# Fitting a nanobody to an archaeal DUF167 protein

How can a binder cover a surface where oily side chains lie among lysines and polar backbone groups? Burying the former is rewarding, but burying the latter costs their contact with water. That was the problem posed by this site on a DUF167 domain-containing protein from Archaea.

The target sequence: MDIADYIIDDKVRIKVIPNSSRTELVDDNRLKLYLKAVPEKNKANMQIITFFKKKFNRKVLIKSGLKSREKVLLVIPQSKSI

The starting nanobody: QVQLQESGGGLVQPGGSLRLSCAASGRTFSITSMSWFRQAPGKEREFVATAYVAIDLTFYADSVQGRFTVSRDNAKNTVYLQMNSLKPEDTAVYYCAILDPSRPSGGMDYWGQGTQVTVSS

Predicted structure:
């Protein structure tokens, strides 16, 4: 999967599917992130951030949906805007 | 619109500590996170730390984990960066940035002007 194809205006939209047997990002009519985490909000959010760094070498912040399975992630730019 | 004011930068010796502050004013009610970035001369700006408004969640760049602590005073719309065990490689301009889900923009939604941190003997 080329994650760049899913980044629109520096954002990625995902649905989180917790309590999975493995952590996996799947395009199934929409972008779904399966997580091993229990459905505790802080642990799931930390796993999402860690997954994008490890899998895609991309730093992300959660722009919306901190307490929801429907999330918008902001991909952090590496260059300073002036 | 939101205005960001950083303070607390300066010159410090290696192993020293410094505390940065960033106060947000204006239309601050929808801010979801407050973050710190830094840029050393000749390098790209890099992420340092973030604190969320609505939940007790913080996270850090690997290079500062265990040395820096981000915290937030929601009543003052202020984020702090406590920097301990400072190293020369921490020398940079430190920027505050905020994320506002009501804004459609890409990247961070608002930036401060920056405050200089210099770690030198």
């Amino acid at each position: 999967m080329d994650i760049a194809d899913y980044i629109i205006d520096d954002k990625v939209r995902i649905k989180v599917i917790p309590n999975s047997s493995r952590t996996e990002l799947v395009d199934d009519n929409r972008l779904k992130l399966y997580l091993k985490a229990v459905p505790e909000k802080n642990k799931a959010n930390m796993q999402i951030i860690t997954f994008f760094k490890k899998k895609f070498n991309r730093k992300v912040l959660i722009k919306s949906g901190l307490k929801s399975r429907e999330k918008v992630l902001l991909v952090i730019p590496q260059s300073k805007s002036i | 619109q939101v205005q960001l004011q950083e303070s607390g930068g300066g010159l410090v010796q290696p192993g020293g500590s410094l505390r940065l502050s960033c106060a947000a004013s204006g239309r601050t009610f929808s801010i979801t996170s407050m973050s710190w970035f830094r840029q050393a001369p000749g390098k790209e700006r890099e992420f340092v730390a973030t604190a969320y408004v609505a939940i007790d969640l913080t996270f850090y760049a690997d290079s500062v984990q265990g040395r820096f602590t981000v915290s937030r005073d929601n009543a003052k719309n202020t984020v702090y960066l406590q920097m301990n065990s400072l190293k020369p490689e921490d020398t940079a301009v430190y920027y505050c940035a905020i994320l506002d889900p009501s804004r459609p923009s890409g990247g961070m939604d608002y930036w401060g002007q920056g405050t200089q941190v210099t770690v030198s003997s």

Every structure and binding effect here was computed, with nothing measured. Numbering runs sequentially along each chain, without an antibody scheme. Mutations are always in the nanobody, and each variant was built on and compared with the current lead, initially the starting design.

## The loops along the target's strands

We begin with Asp56→Pro in CDR2 and Asp100→Asn in CDR3, where the aspartates only grazed target Asn42 and Lys63, respectively. The predicted outcome was essentially no change in affinity, and the lead stayed. Pro56 found no lasting partner, Asn100 still grazed Lys63, and binder Phe59 lost target Leu61. Neither charge seemed to contribute much.

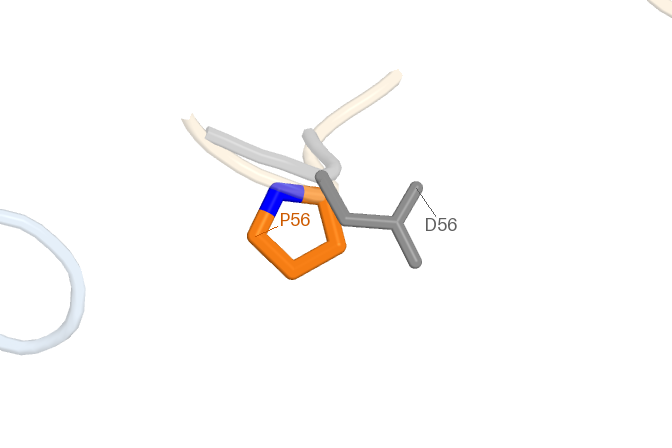
Asp56→Pro, with the old binder laid onto the new pose and no target residue near enough to draw; close-ups show old side chains in gray, new ones in orange and target residues in blue. In every panel, a dashed line is a polar contact in that particular model; the text counts only contacts that most of the models share.

Next came Tyr52→Trp with Asp109→Asn. Tyr52 had hydrogen-bonded to the backbone of target Ile62 and packed against Ile62 and Leu66, while Asp109 formed a salt bridge with target Lys63. The pair lowered predicted affinity, and no reliable pose emerged. The larger ring or the missing charge could have been responsible.

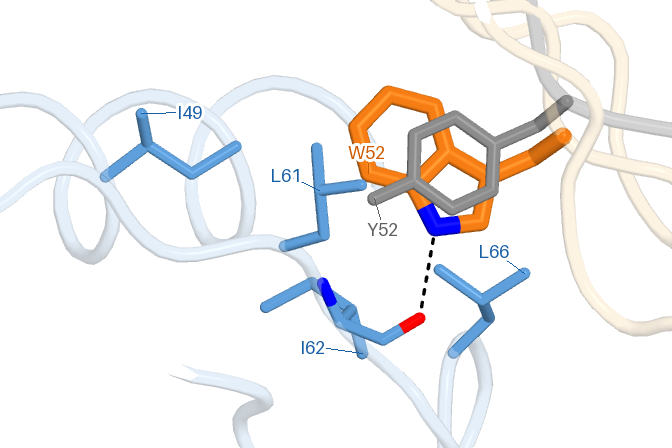
Tyr52→Trp beside target Ile49, Leu61, Ile62 and Leu66.

Ser105→Tyr and Gly107→Ala changed a serine whose backbone bonded to target Lys11 and a glycine that skimmed target Asp9, Asp10 and Leu74. This was predicted to be unfavorable for binding. The pose became uncertain, perhaps because this stretch of loop lacked room for larger residues.

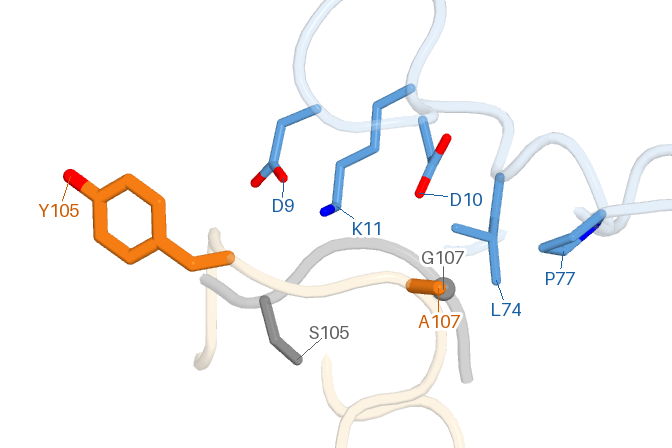
Ser105→Tyr and Gly107→Ala near target Asp9, Asp10, Lys11 and Leu74.

Leu99→Tyr came with Pro104→Tyr. The leucine had nestled against target Leu61, Lys63 and Leu74, and the proline's backbone bonded to target Lys11. This form was expected to grip less tightly. It could not be placed with confidence, and crowding by either ring was one possible cause.

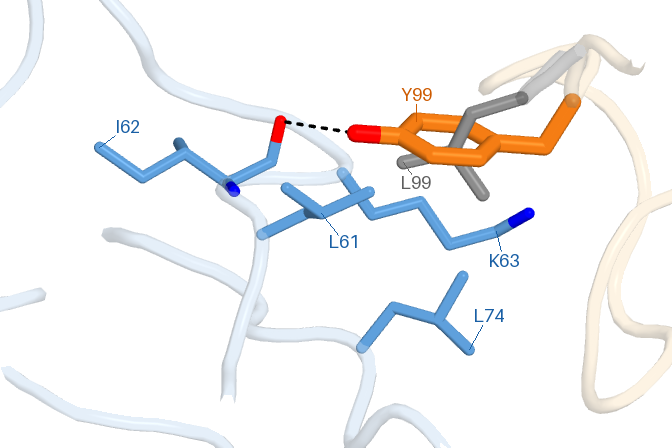
Leu99→Tyr among target Leu61, Ile62, Lys63 and Leu74.

Pro101→Glu and Pro104→Asn replaced a proline resting on target Lys63 and Ser64 and the one bonded to target Lys11. The modeled complex was stabilized, and this variant became the current lead. Glu101 kept Ser64, while Asn104 only brushed Lys11. The contacts did not explain the gain, though shedding rigid prolines may have let CDR3 settle.

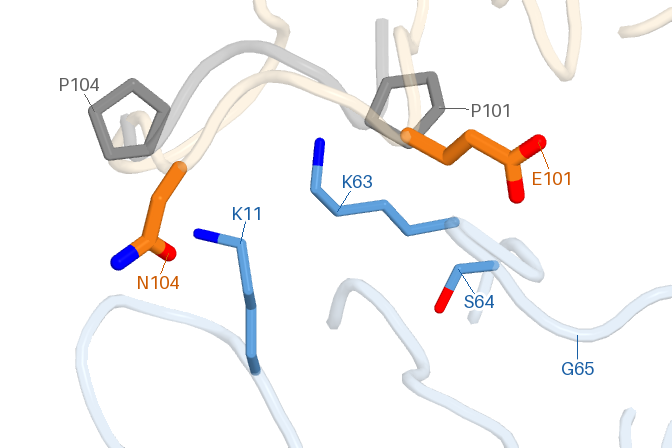
Pro101→Glu and Pro104→Asn near target Lys11, Lys63, Ser64 and Gly65.

Asp100→Arg was then paired with Gly107→Ala. The backbone of Asp100 now bonded to target Lys63, and Gly107 lay lightly against target Asp9, Asp10, Lys11 and Leu74. The prediction was a large loss of affinity, without a dependable pose. Arginine may have been repelled by the lysine, or alanine may have strained the loop.

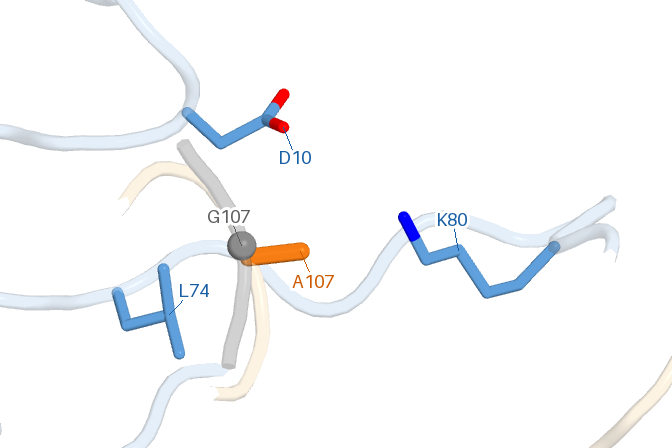
Gly107→Ala near target Asp10, Leu74 and Lys80.

## Around target Leu61 and Lys63

In CDR2, Tyr52→Met and Phe59→Ile replaced two aromatic residues. Tyr52 had engaged target Ile62 and Leu66, and Phe59 target Ile49 and Leu61. Together they raised predicted affinity and were carried forward. Met52 packed against target Leu61 and Ile62, Ile59 met target Lys59, and binder Thr32 gained a hydrogen bond to the Ile62 backbone. Binder Ile55 moved from target Leu66 to Asn45, and binder Leu57 reached target Ile49. Slimmer side chains plausibly let the loop reseat.

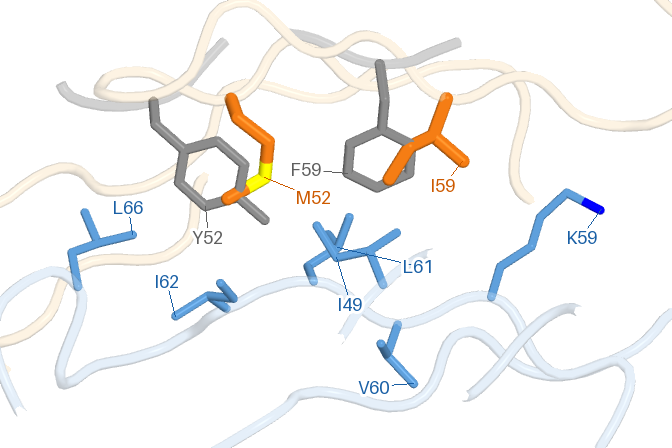
Tyr52→Met and Phe59→Ile against target Ile49, Lys59, Leu61, Ile62 and Leu66.

Thr50→Leu and Arg103→Trp altered a threonine touching target Leu61 and an arginine bonded through its backbone to target Lys63. The combination was computed to be strongly unfavorable. No convincing pose remained, and either bulky replacement might have obstructed the fit.

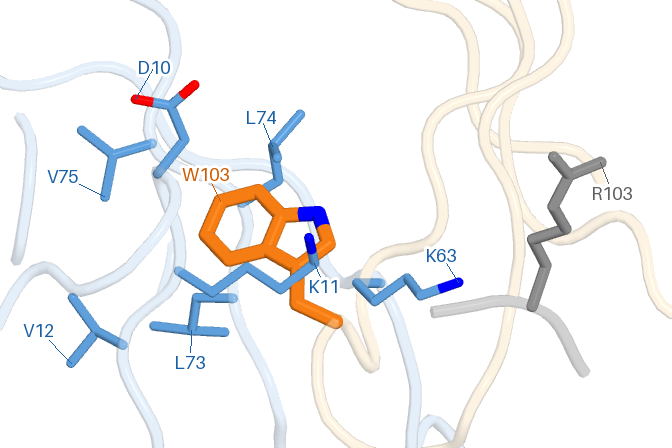
Arg103→Trp, laid onto the earlier design's pose, near target Asp10, Lys11, Lys63 and Leu74.

Glu101→Thr accompanied Arg103→Lys. By now Glu101 both touched target Ser64 and hydrogen-bonded to the backbone of target Gly65, while Arg103 retained its bond to Lys63. This form was predicted to hold the target less tightly. Lys103 preserved the backbone bond and Thr101 still touched Ser64, but the Gly65 bond vanished, probably beyond threonine's reach.

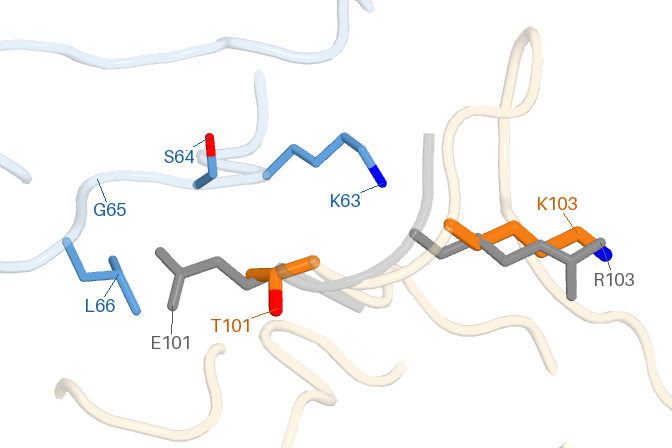
Glu101→Thr and Arg103→Lys beside target Lys63, Ser64, Gly65 and Leu66.

Leu99→Ile and Asp109→Phe changed the leucine lying on target Leu61, Lys63 and Leu74 and the aspartate paired with that lysine. The modeled complex was severely destabilized, with no trustworthy pose. Phenylalanine could not supply a salt bridge, and isoleucine's branching may also have fitted poorly.

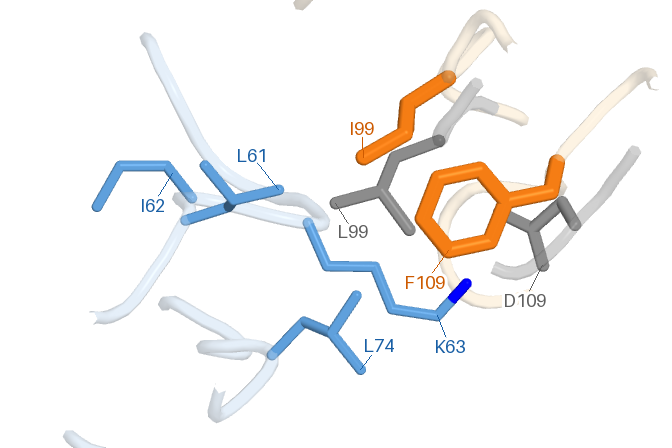
Leu99→Ile and Asp109→Phe around target Leu61, Lys63 and Leu74.

Ile59→Pro and Glu101→Asp involved the contacts with target Lys59 and with target Ser64 and Gly65, respectively. The predicted result was a loss of affinity. Pro59 merely grazed target Leu61, and binder Met52 traded target Ile62 for Ile49. Asp101 kept Ser64 but missed Gly65, suggesting that charge could not substitute for length.

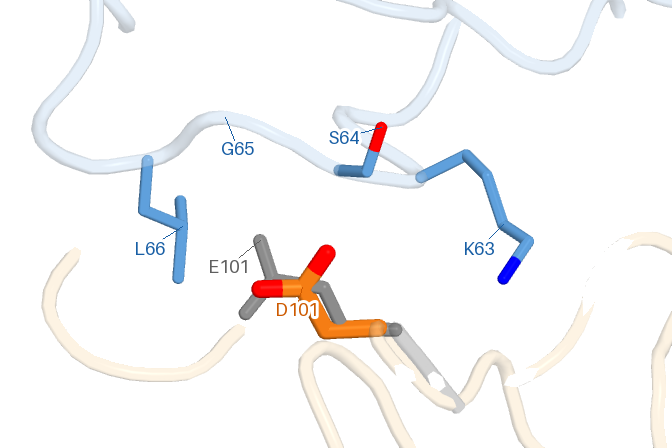
Glu101→Asp beside target Lys63, Ser64, Gly65 and Leu66.

Gly107→Ala and Asp109→Glu each added one carbon, at the glycine skimming the target's Asp9 loop and the aspartate bridging to target Lys63. They sharply lowered predicted affinity and left the pose unresolved. Every variant containing Ala107 had now lost its pose, which cast suspicion on that mutation, although it was never tested alone.

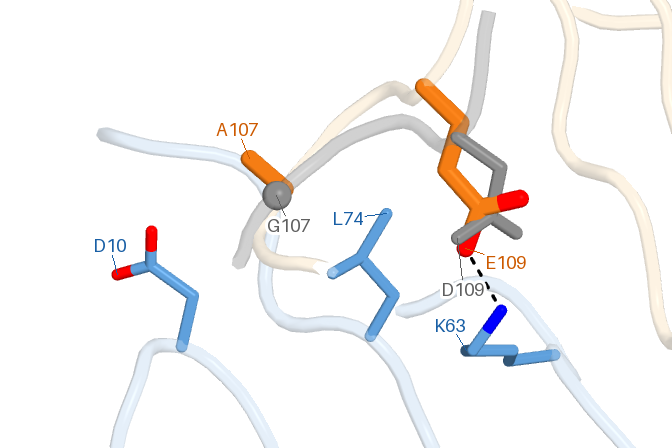
Gly107→Ala and Asp109→Glu near target Asp10, Lys63 and Leu74.

## CDR2 beside the target's helix

Ala54→Glu and Ile55→His introduced polar groups where alanine had brushed target Asn42 and Leu66 and isoleucine had leaned on target Asn45. The pair was predicted to favor binding and became the current lead. Glu54 packed on Leu66 and formed a salt bridge with target Lys67, while His55 rested on Asn42. Binder Ile59 took over target Ile49 from Leu57. Polar side chains apparently suited this polar edge.

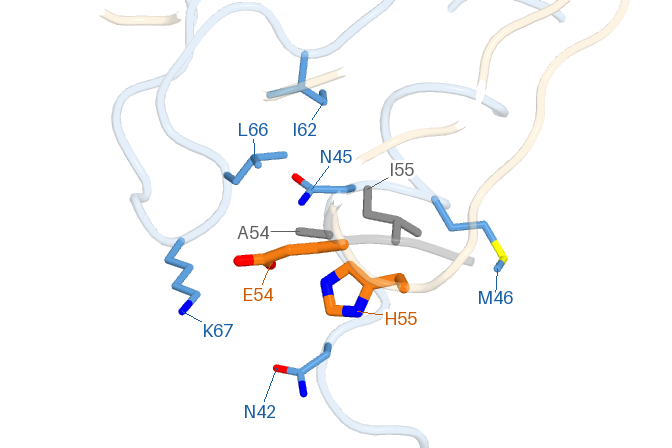
Ala54→Glu and Ile55→His near target Asn42, Asn45, Leu66 and Lys67.

Thr50→Ala and Glu54→Asp then shortened the threonine on target Leu61 and the glutamate on target Leu66 and Lys67. This form was expected to grip more tightly, and both mutations were kept. Asp54 stayed on Leu66 but exchanged the salt bridge for a hydrogen bond to target Asn45. Ala50 still touched Leu61, binder Ile59 joined it there, and binder Leu57 regained target Ile49. The smaller residues may have allowed closer packing.

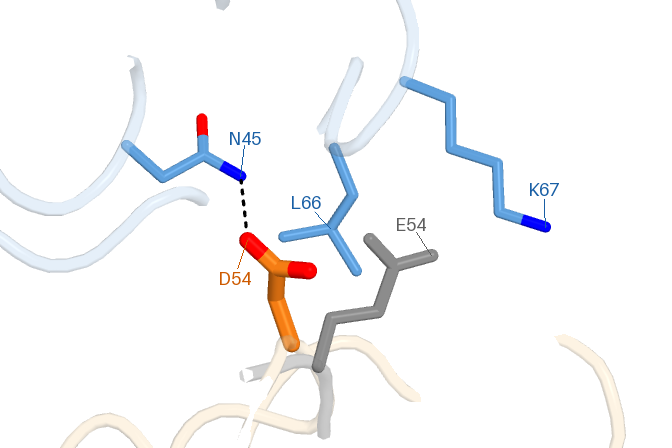
Glu54→Asp among target Asn45, Leu66 and Lys67.

## The margins of the interface

Glu101→Tyr and Ser105→Asp changed the residues bonded to target Gly65 and Lys11. In the model, the complex was greatly destabilized. The pose shifted, Tyr101 kept only Ser64, and Asp105 had no stable contact. Across the interface, binder Asp54 lost its bond to target Asn45, and Leu57 left target Asn45 and Met46. Disturbing CDR3 seemed to dislodge CDR2 as well.

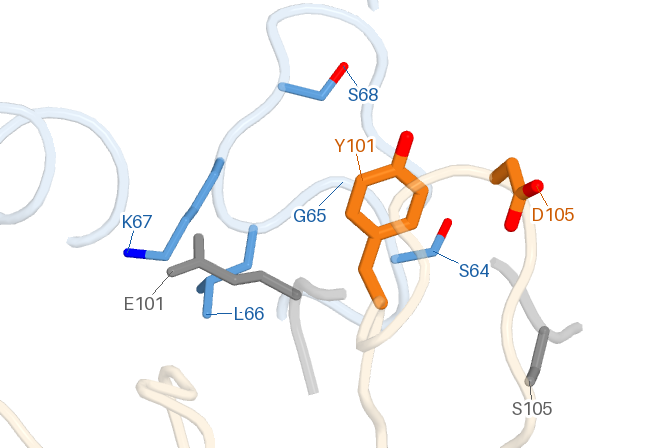
Glu101→Tyr and Ser105→Asp, with the old binder laid onto the new pose, near target Ser64, Gly65, Leu66 and Lys67.

Ser35→Asn, at a CDR1 residue just reaching target Leu61, was combined with Asp109→Glu at the salt bridge to target Lys63. The computed outcome was a loss of affinity. Both contacts survived, but binder Phe47 lost target Lys59 and His55 lost target Asn42. The added length may have nudged the binder aside. Since Glu109 allowed a pose here, Ala107 looked the likelier reason for the earlier unresolved one.

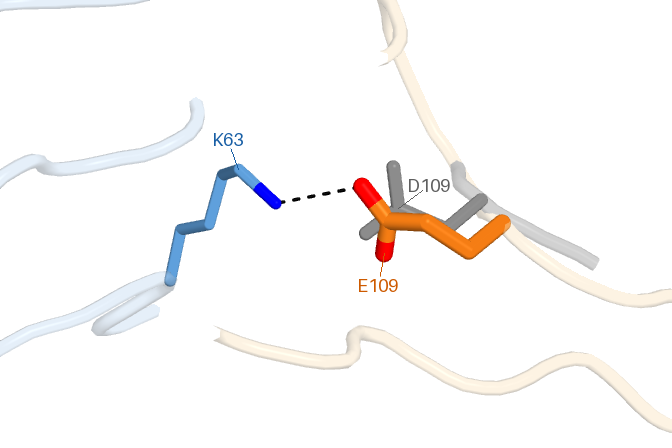
Asp109→Glu beside target Lys63.

Ile59→Trp and Asp100→Tyr placed rings where isoleucine had touched target Ile49, Lys59 and Leu61 and aspartate's backbone had bonded to target Lys63. They greatly reduced predicted affinity. Tyr100 kept that bond, but Trp59 lost Leu61, and binder Glu101 lost its bond to target Gly65. The rings may have been too large for a snug fit.

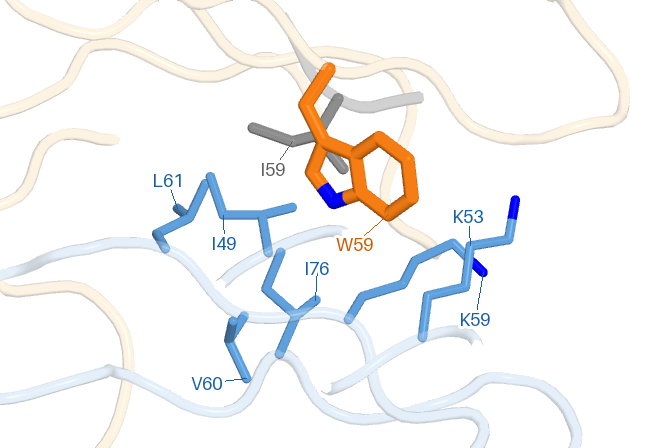
Ile59→Trp against target Ile49, Lys53, Lys59 and Leu61.

Arg103→Leu and Gly106→Tyr changed the arginine bonded to target Lys63 and a glycine grazing target Asp9 and Lys11. The pair was predicted to be roughly neutral and was not carried forward. Leu103 kept the backbone bond and Tyr106 packed on Asp9. Binder Asp62 gained a salt bridge with target Lys53, and Met108 reached target Leu74, but His55 lost target Asn42 and Glu101 its Gly65 bond. Gains and losses apparently canceled.

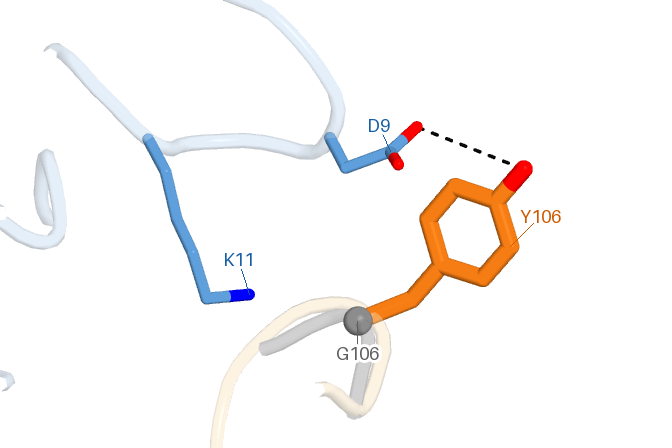
Gly106→Tyr beside target Asp9 and Lys11.

His55→Ile restored the original residue where histidine had touched target Asn42, alongside Ser102→Leu at a position without a steady partner. This form was predicted to bind less tightly. Ile55 touched target Asn42 and Asn45, Met108 reached target Leu74, and Leu102 remained unengaged. However, binder Asp54 lost its hydrogen bond to Asn45, which may have outweighed the extra packing.

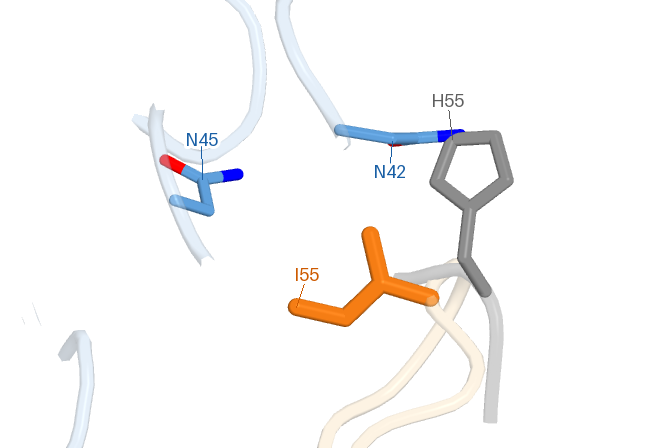
His55→Ile beside target Asn42 and Asn45.

## What this target wants

The best design carried Thr50→Ala, Tyr52→Met, Ala54→Asp, Ile55→His, Phe59→Ile, Pro101→Glu and Pro104→Asn. It was predicted to bind far better than the starting nanobody, with a confidently modeled interface.

Its sequence: QVQLQESGGGLVQPGGSLRLSCAASGRTFSITSMSWFRQAPGKEREFVAAAMVDHDLTIYADSVQGRFTVSRDNAKNTVYLQMNSLKPEDTAVYYCAILDESRNSGGMDYWGQGTQVTVSS

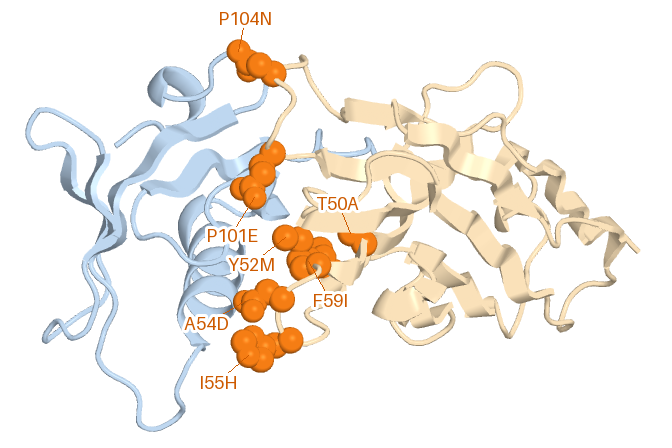
The final complex, with the target pale blue, the binder pale orange and side chains that differ from the start as orange spheres.

Because mutations came in pairs, individual preferences remain inferences. The predictions favor modest, nonaromatic side chains over the target's Ile49, Leu61, Ile62 and Leu74, supplied by binder Ala50, Met52, Leu57, Ile59 and Leu99, with framework Phe47 covering target Lys59 and Ile76.

Around that patch, they favor polar groups of the right reach: binder Asp109 for target Lys63, Glu101 for the Gly65 backbone, Asp54 for Asn45, His55 beside Asn42, and Thr32 for the backbone of Ile62 and Lys63. The binder's own backbone holds target Lys63 from positions 100 and 103 and Lys11 from position 105, so the shape of CDR3 probably matters as much as its side chains.

The predictions argue against large rings at binder positions 52, 59 and 99, shortening Glu101, removing the charge at 109, and adding even a methyl group to Gly107.